Editing a nanobody against YrbA

The target is the YrbA protein from a Gammaproteobacteria bacterium, possibly just one domain of it: MSPEDVKKLIEDGVEGAEAIISGEGCSLEATIISDVFEGKSMLAEQKMVYATVNHLIQSGELHALGIKAYTQAEWDEQQGG

The starting nanobody, numbered sequentially along its chain, is: EVQLVESGGGLVQAGGSLRLSCAASGFTSGIANAYWYRQAPGKEREWVAAIILEDMPGYADSVKGRFTISRDNSKNTVYLQMNSLKPEDTAVYYCNVRVFGGRRISRDYWGQGTQVTVSS

Predicted structure:
């Protein structure tokens, strides 16, 4: 399992998503940008993302995954300044 | 303010069982993922198990089929049921909890650890 594998799984499984993966080994962080998050609860967002990598969690290949979810507008504001 | 207290460690004979608890206090709201790690003398800390959200568990190969992670949200407590214990399971066991305060806000908390000693 590589960070690229995790990136692809998230981007394929979350509508319109761009995923940026950081971290090392089996404990990773994902920044995910998609307008699909608009109007969703935090729990719904987390469930949506973890579903894409559940098989890696269950197999023990992925130990931890942190998630930071943004809409495109939120991401653009974060990058401003 | 979140505080974590592990309990349930001790001395047990090989083949025995222990149940570790990780009680969280100061937990108001948000989503928590929980993890167990362990560290044996002279070794690096290793990941043992995770429970993601409510019911998505994962285990290290060395403990699969012997250990079960679970949680009781009504008590704000995470458990590690350890069966068929072996001397190589001897370690300090640490609870790690990740609490989400918002979509992009998380805080990572660790307990002080509980010693598990498995004698042959």
């Amino acid at each position: 399992m590589s960070p690229e594998d995790v990136k692809k799984l998230i981007e394929d499984g979350v509508e319109g998503a761009e995923a940026i993966i950081s971290g090392e080994g089996c404990s990773l962080e994902a920044t995910i940008i998609s307008d699909v998050f608009e109007g969703k609860s935090m729990l719904a967002e987390q469930k949506m993302v973890y579903a894409t990598v559940n098989h890696l969690i269950q197999s023990g290949e992925l130990h931890a995954l942190g998630i930071k979810a943004y809409t495109q507008a939120e991401w653009d504001e974060q990058q401003g300044g | 303010e979140v505080q974590l207290v592990e309990s349930g460690g001790g001395l047990v004979q090989a083949g025995g069982s222990l149940r570790l608890s990780c009680a969280a206090s100061g937990f108001t709201s948000g989503i928590a993922n929980a993890y167990w790690y362990r560290q044996a003398p002279g070794k690096e800390r290793e990941w043992v198990a995770a429970i993601i959200l409510e019911d998505m568990p994962g285990y290290a190969d060395s403990v699969k089929g012997r250990f079960t992670i679970s949680r009781d949200n009504s008590k704000n407590t995470v458990y590690l049921q350890m069966n068929s214990l072996k001397p190589e399971d001897t370690a300090v066991y640490y609870c790690n909890v990740r609490v989400f305060g918002g979509r992009r806000i998380s805080r990572d908390y660790w307990g002080q650890g509980t010693q598990v000693t498995v004698s042959s």

All structures and binding outcomes here are predicted by a model, and none has been measured.

The first variant makes the edit Y35V in the binder's CDR1, where Tyr35 rests against the target's strand residue Ala64. Predicted binding is weaker than for the starting design, which remains the running best. The model cannot place the variant confidently, so there are no new contacts to read. Valine is much shorter than tyrosine and probably cannot reach the strand.

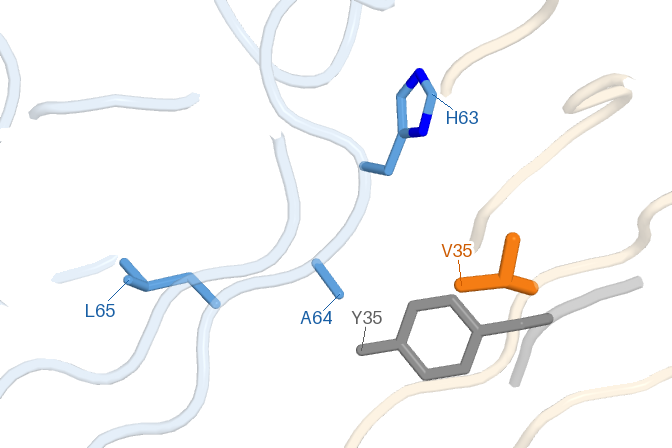
Y35V beside target His63, Ala64 and Leu65, with the old side chain in gray, the new one in orange and target residues in blue. Each close-up shows one of several predicted models, with close polar atoms joined by dashes; the discussion ignores those that don't recur across predictions.

G101V adds a side chain to CDR3 at Gly101, which has no steady contact with the target. This variant is more likely to bind, by the model, and becomes the running best. Val101 only grazes target Met42, while binder Met56 loses its packing on target Ile57. These contacts hardly explain the gain, though replacing a flexible glycine may help the loop hold its shape.

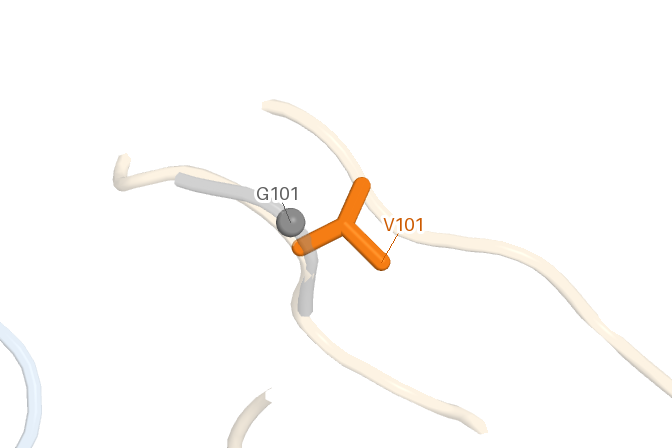
The binder's G101V edit, with no target residue near enough to draw.

In CDR2, P57T replaces a proline that brushes target Ile57 and Gln58. Predicted binding is about the same, and the edit is not kept. Threonine brushes the same residues, suggesting that little depends on the proline ring at this edge of the interface.

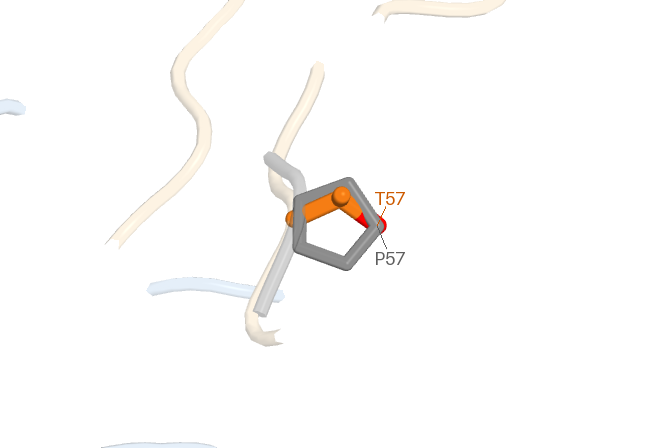
The P57T site in the binder, with no target residue in drawing range.

I52L, also in CDR2, alters an isoleucine that packs against Tyr50 and Ile57 on a target helix. The variant is far less likely to bind, by the model, and is dropped. No reliable pose emerges. Leucine is as large and about as hydrophobic as isoleucine but branches one carbon farther from the backbone, so this patch seems to demand a particular shape.

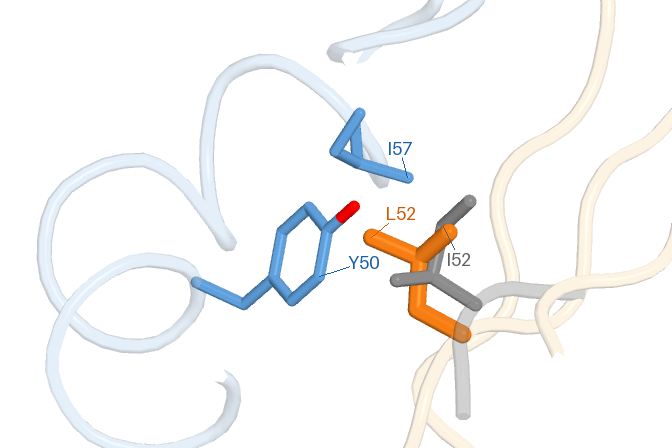
I52L next to target Tyr50 and Ile57.

M56V shortens a CDR2 methionine that lies against target Tyr50 and Asn54. Predicted binding weakens, so Met56 stays. Val56 packs on target Asn54 and Gln58 but no longer on Tyr50. Elsewhere, binder Glu54 gains a salt bridge to target Lys47, binder Ile31 leaves target Gln46, and binder Arg103 loses its backbone hydrogen bond to target Ala69. Methionine's long, flexible chain probably reaches the aromatic ring in a way valine cannot.

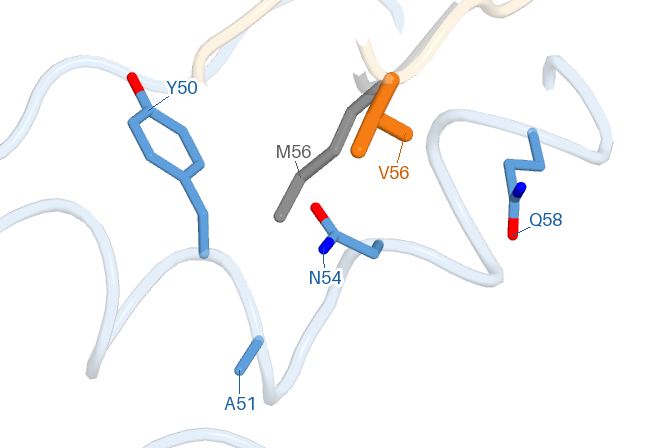
M56V with target Tyr50, Ala51, Asn54 and Gln58.

I31V trims one carbon from a CDR1 residue that contacts target Met42, Leu43 and Gln46. The model finds binding about as likely as before, and the running best stands. Val31 keeps Met42 and Leu43 but gives up Gln46, a contact that appears to be dispensable.

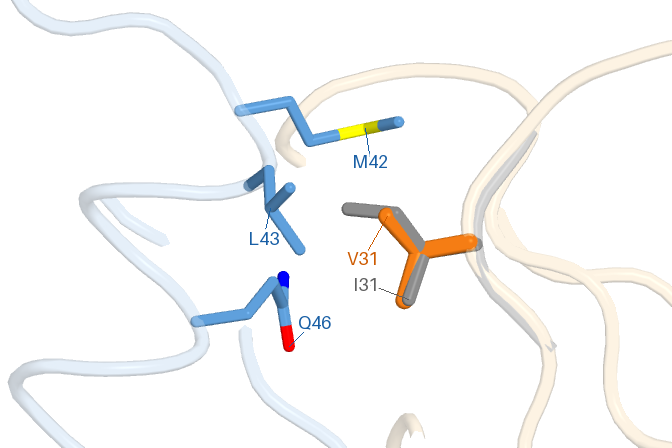
I31V alongside target Met42, Leu43 and Gln46.

Y59H changes a CDR2 tyrosine that skims the target from Ile57 through Gly60. Predicted binding is stronger, and this becomes the running best, carrying G101V and Y59H. His59 skims only target Ser59 and Gly60, and binder Ile31 loses its packing on target Met42, Leu43 and Gln46. The contacts do not account for the gain; perhaps the smaller ring sits more easily at the rim.

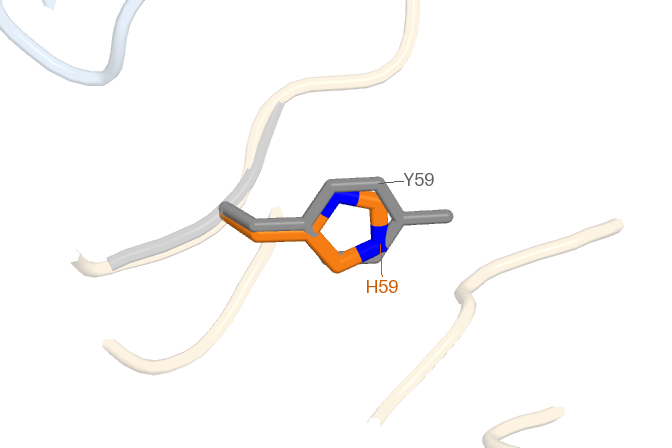
The binder's Y59H edit, with no target residue close enough to appear.

D108S removes a negative charge from CDR3 at Asp108, which makes no lasting contact with the target. Predicted binding is much weaker, and the edit is discarded. Ser108 also stays clear of the target, yet binder Arg103 loses its salt bridge to target Glu74, and binder Arg104 comes off target Lys68. Asp108 may therefore support the loop conformation that presents these arginines. A residue can matter without touching the target.

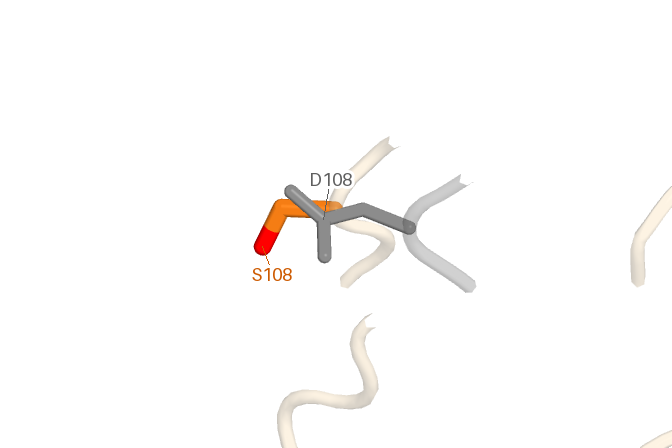
The D108S site, with no target residue near enough to show.

The next variant combines N33W, Y35T and R103Y. In CDR1, Asn33 hydrogen-bonds to target Tyr50 and Tyr35 packs on target Ala64, while in CDR3, Arg103 forms salt bridges with target Glu45 and Glu74. The combination is far less likely to bind, by the model, and is set aside. Trp33 packs on target Ala64 and Leu65, Thr35 has no steady contact, and Tyr103 merely grazes target Met42, Glu45 and Glu74. Binder Arg104 moves from target Lys68 and Tyr70 to Met42 and Glu45. Losing the hydrogen bond, the aromatic packing or the charge pairing could each hurt, and this variant cannot separate them.

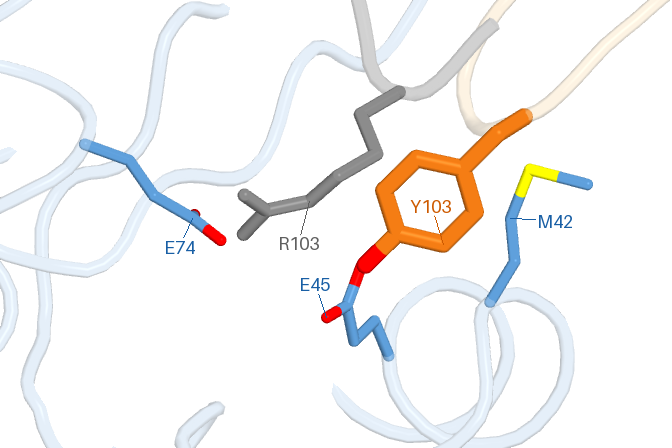
R103Y with target Met42, Glu45 and Glu74, the old binder overlaid on the new pose.

P57T returns together with the CDR3 edits G102S and S106E. Binder Pro57 lightly touches target Ile57 and Gln58, Gly102 lightly touches target Met42, and Ser106 has no steady partner. Predicted binding is stronger, and all three edits join the running best. Thr57 and Ser102 keep the same faint contacts, and Glu106 brushes target Gly66. The clearer changes are nearby: binder Phe100 now packs on target Ile67, while binder Arg103 packs on target Met42 and makes a backbone-to-backbone hydrogen bond with target Ala69. CDR3 seems to sit better against the strand. P57T was neutral alone in an earlier background, which points toward the CDR3 edits, but neither is tested by itself.

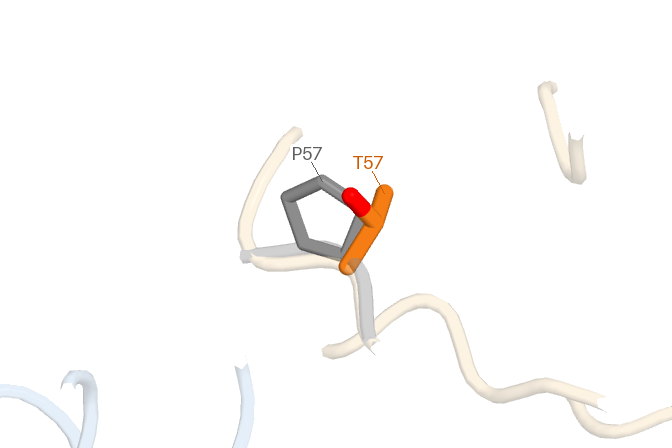
The P57T edit in this variant, with no target residue close enough to draw.

V101T puts a hydroxyl in place of a methyl group on binder Val101, which at this stage has no steady target contact. Predicted binding is essentially unchanged, and valine is retained. Thr101 just grazes target Met42. Both residues branch next to the backbone, so shape may count for more here than polarity.

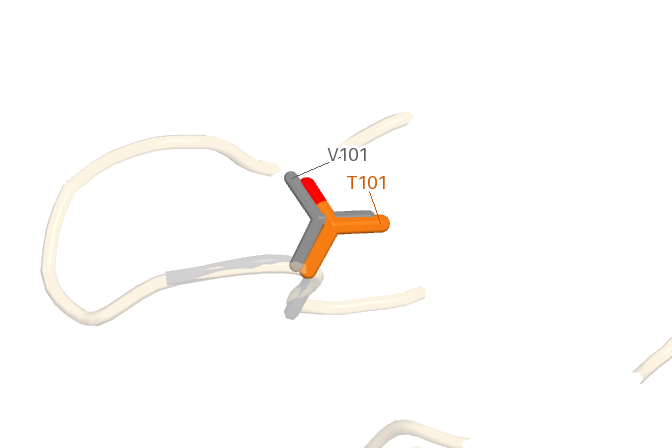
The binder's V101T edit, with no target residue in range.

G30F places an aromatic ring in CDR1 at Gly30, another position without a steady contact. The variant is about as likely to bind, by the model, and is not carried forward. Phe30 finds no stable partner either, and binder Phe100 loses its packing on target Ile67. The added bulk apparently has nothing useful to rest on.

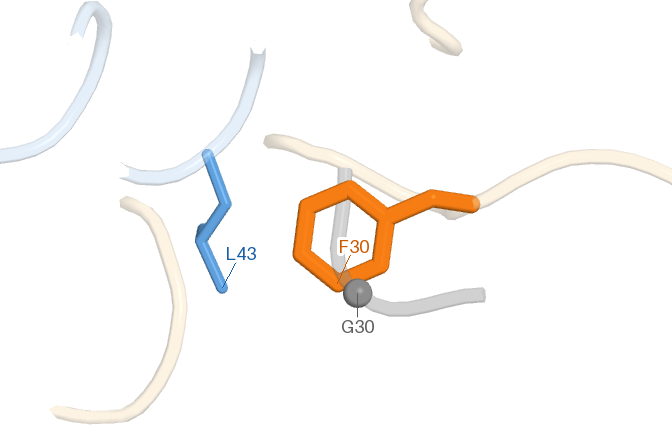
G30F near target Leu43, with the old binder superimposed on the new pose.

N33Y enlarges the CDR1 asparagine that hydrogen-bonds to target Tyr50. Predicted binding is weaker, so Asn33 remains. Tyr33 packs on Tyr50 and hydrogen-bonds to target Gln46 instead. Binder Met56 shifts from target Tyr50 to Gln58, binder Arg103 leaves target Met42, and binder Glu54 again pairs with target Lys47. The large ring probably displaces well-fitted neighbors. As with M56V, the new salt bridge does not make up for what is lost.

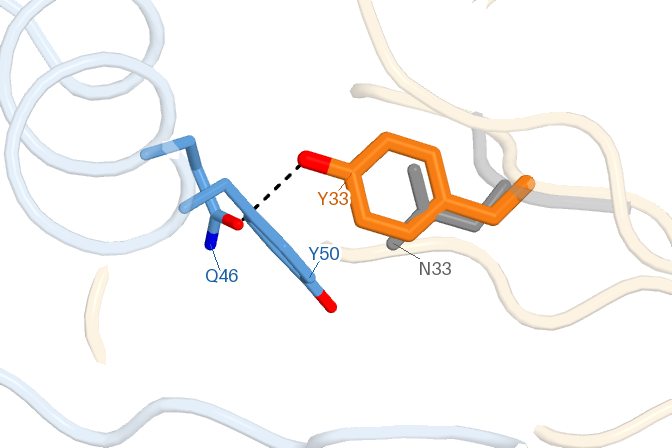
N33Y beside target Gln46 and Tyr50.

A50Y replaces a small CDR2 residue that only just reaches target His63. By the model, the variant is much less likely to bind, and it is rejected. Binder Tyr50 hydrogen-bonds to target Asn54 and packs on target Ile57 and Gln58. However, the binder's framework residues Trp47 and Lys64 lose their hydrogen bonds to the backbone of target His63 and Ser59, respectively, and binder Met56 leaves target Tyr50. The new ring likely acts as a wedge, making its own contacts while prying others apart.

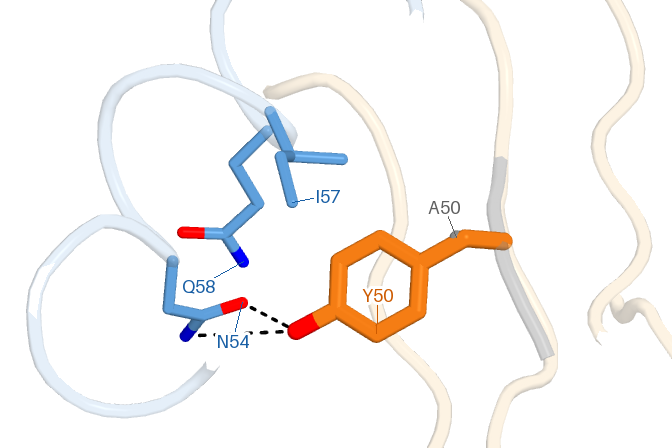
A50Y with target Asn54, Ile57 and Gln58, the old binder laid over the new pose.

Another variant joins Y35V, L53Y and R104V. Binder Tyr35 packs on target Ala64, and Leu53 in CDR2 packs on target Gln46, Lys47 and Tyr50. Arg104 in CDR3 hydrogen-bonds to the backbone of target Ala69, lies against Tyr70 and forms a salt bridge with Glu74. Predicted binding is far weaker, and none of the edits is kept. The model offers no trustworthy pose. Y35V was already unfavorable alone; crowding at position 53 and the lost charge at 104 may add to the damage.

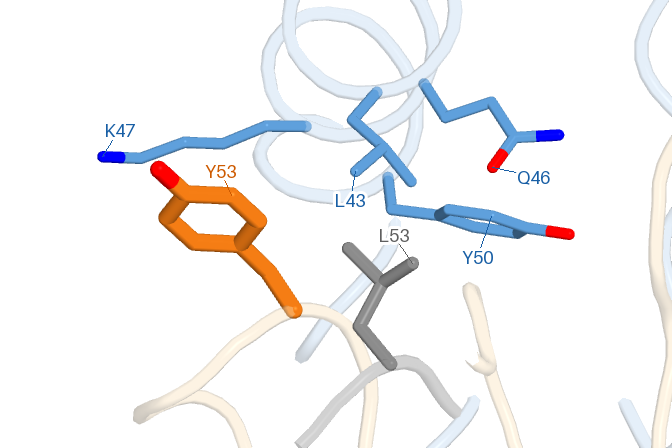
L53Y among target Leu43, Gln46, Lys47 and Tyr50.

I31N, Y35N and T57N introduce asparagines together. In the running best, binder Ile31 packs on target Gln46, Tyr35 packs on target Ala64, and Thr57 brushes target Ile57 and Gln58. This variant is far less likely to bind, by the model, and is dropped. Asn31 packs on target Met42, Asn35 only grazes target His63, and Asn57 keeps the same light contacts. Binder Met56 and Arg98 gain packing on target Ala51 and Ala64, respectively, but the hydrogen bonds from binder Trp47 to target His63 and from binder Arg103 to target Ala69 disappear. Losing Tyr35 is a plausible cause, although the other edits may contribute.

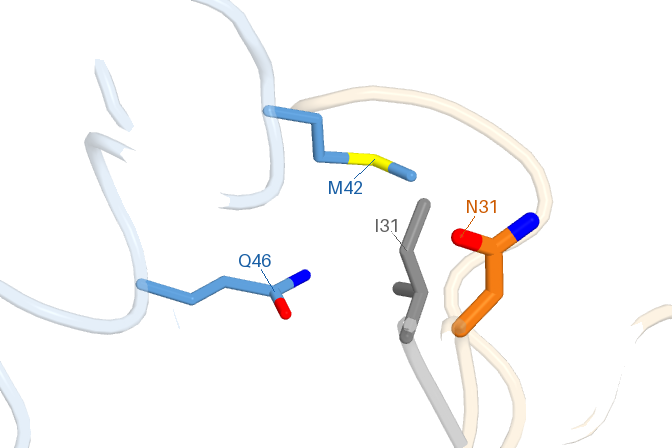
I31N next to target Met42 and Gln46.

H59Y, R104H and I105D restore the CDR2 tyrosine and alter CDR3. Binder His59 skims target Gly60, Arg104 engages target Ala69, Tyr70 and Glu74, and Ile105 has no steady contact. Predicted binding is weaker, leaving the running best in place. Tyr59 still skims Gly60, and Asp105 finds no partner. His104 keeps the Ala69 hydrogen bond and Tyr70 packing, but meets Glu74 through packing and a hydrogen bond rather than a salt bridge. Binder Glu106 also comes close to the like-charged target Glu29. Poorer charge matching may be responsible, as may the reversal of the earlier favorable Y59H.

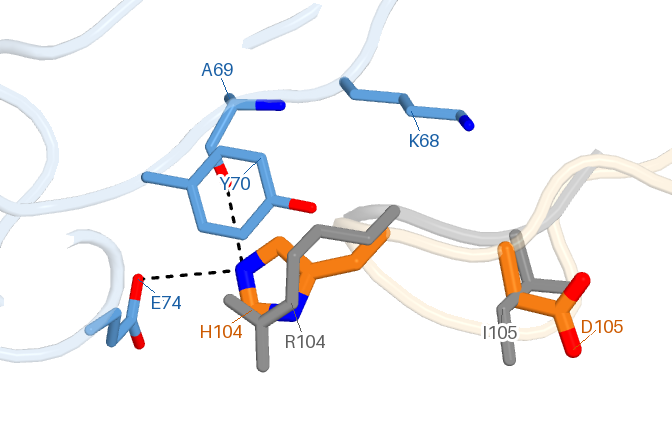
R104H and I105D with target Lys68, Ala69, Tyr70 and Glu74.

The best design overall carries P57T, Y59H, G101V, G102S and S106E. Its predicted binding is far stronger than that of the starting design, and its modelled interface is confident. Its sequence is: EVQLVESGGGLVQAGGSLRLSCAASGFTSGIANAYWYRQAPGKEREWVAAIILEDMTGHADSVKGRFTISRDNSKNTVYLQMNSLKPEDTAVYYCNVRVFVSRRIERDYWGQGTQVTVSS

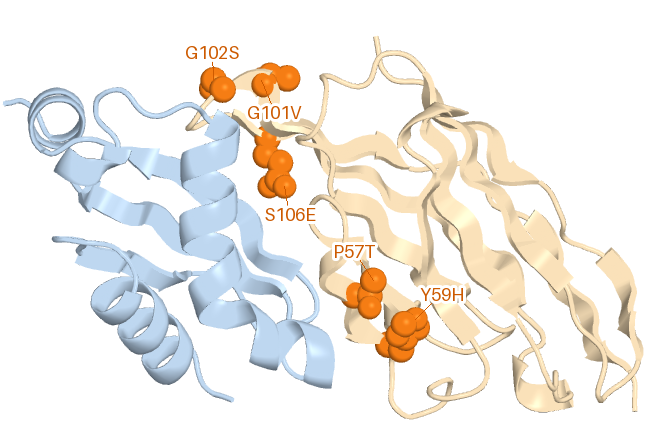
The whole final complex, with the target in pale blue, the binder in pale orange and side chains that differ from the start as orange spheres.

On the target helix around Tyr50, the predictions favor closely fitted binder side chains: isoleucine at 52, a long, flexible methionine at 56 and a small hydrogen-bonding asparagine at 33. Binder Leu53 also packs here, though it is never changed alone. Against target Ala64, they favor the aromatic Tyr35, since every variant with a smaller residue there fares worse. They also favor keeping binder Ala50 small, which seems to let framework Trp47 and Lys64 reach the target backbone.

In CDR3, the predictions favor positive side chains facing target Glu45 and Glu74, with Arg103 and Arg104 also bonding to the backbone of target Ala69, although these arginines are only replaced alongside other edits. Binder Phe100 packs nearby, and Asp108 appears to support the loop. The predicted gains come from positions with little direct contact: histidine at 59, valine or threonine at 101, and the set including Ser102 and Glu106. They argue against large rings at binder positions 33 and 50, shorter side chains at 35 and 56, reshaping Ile52, and removing Asp108.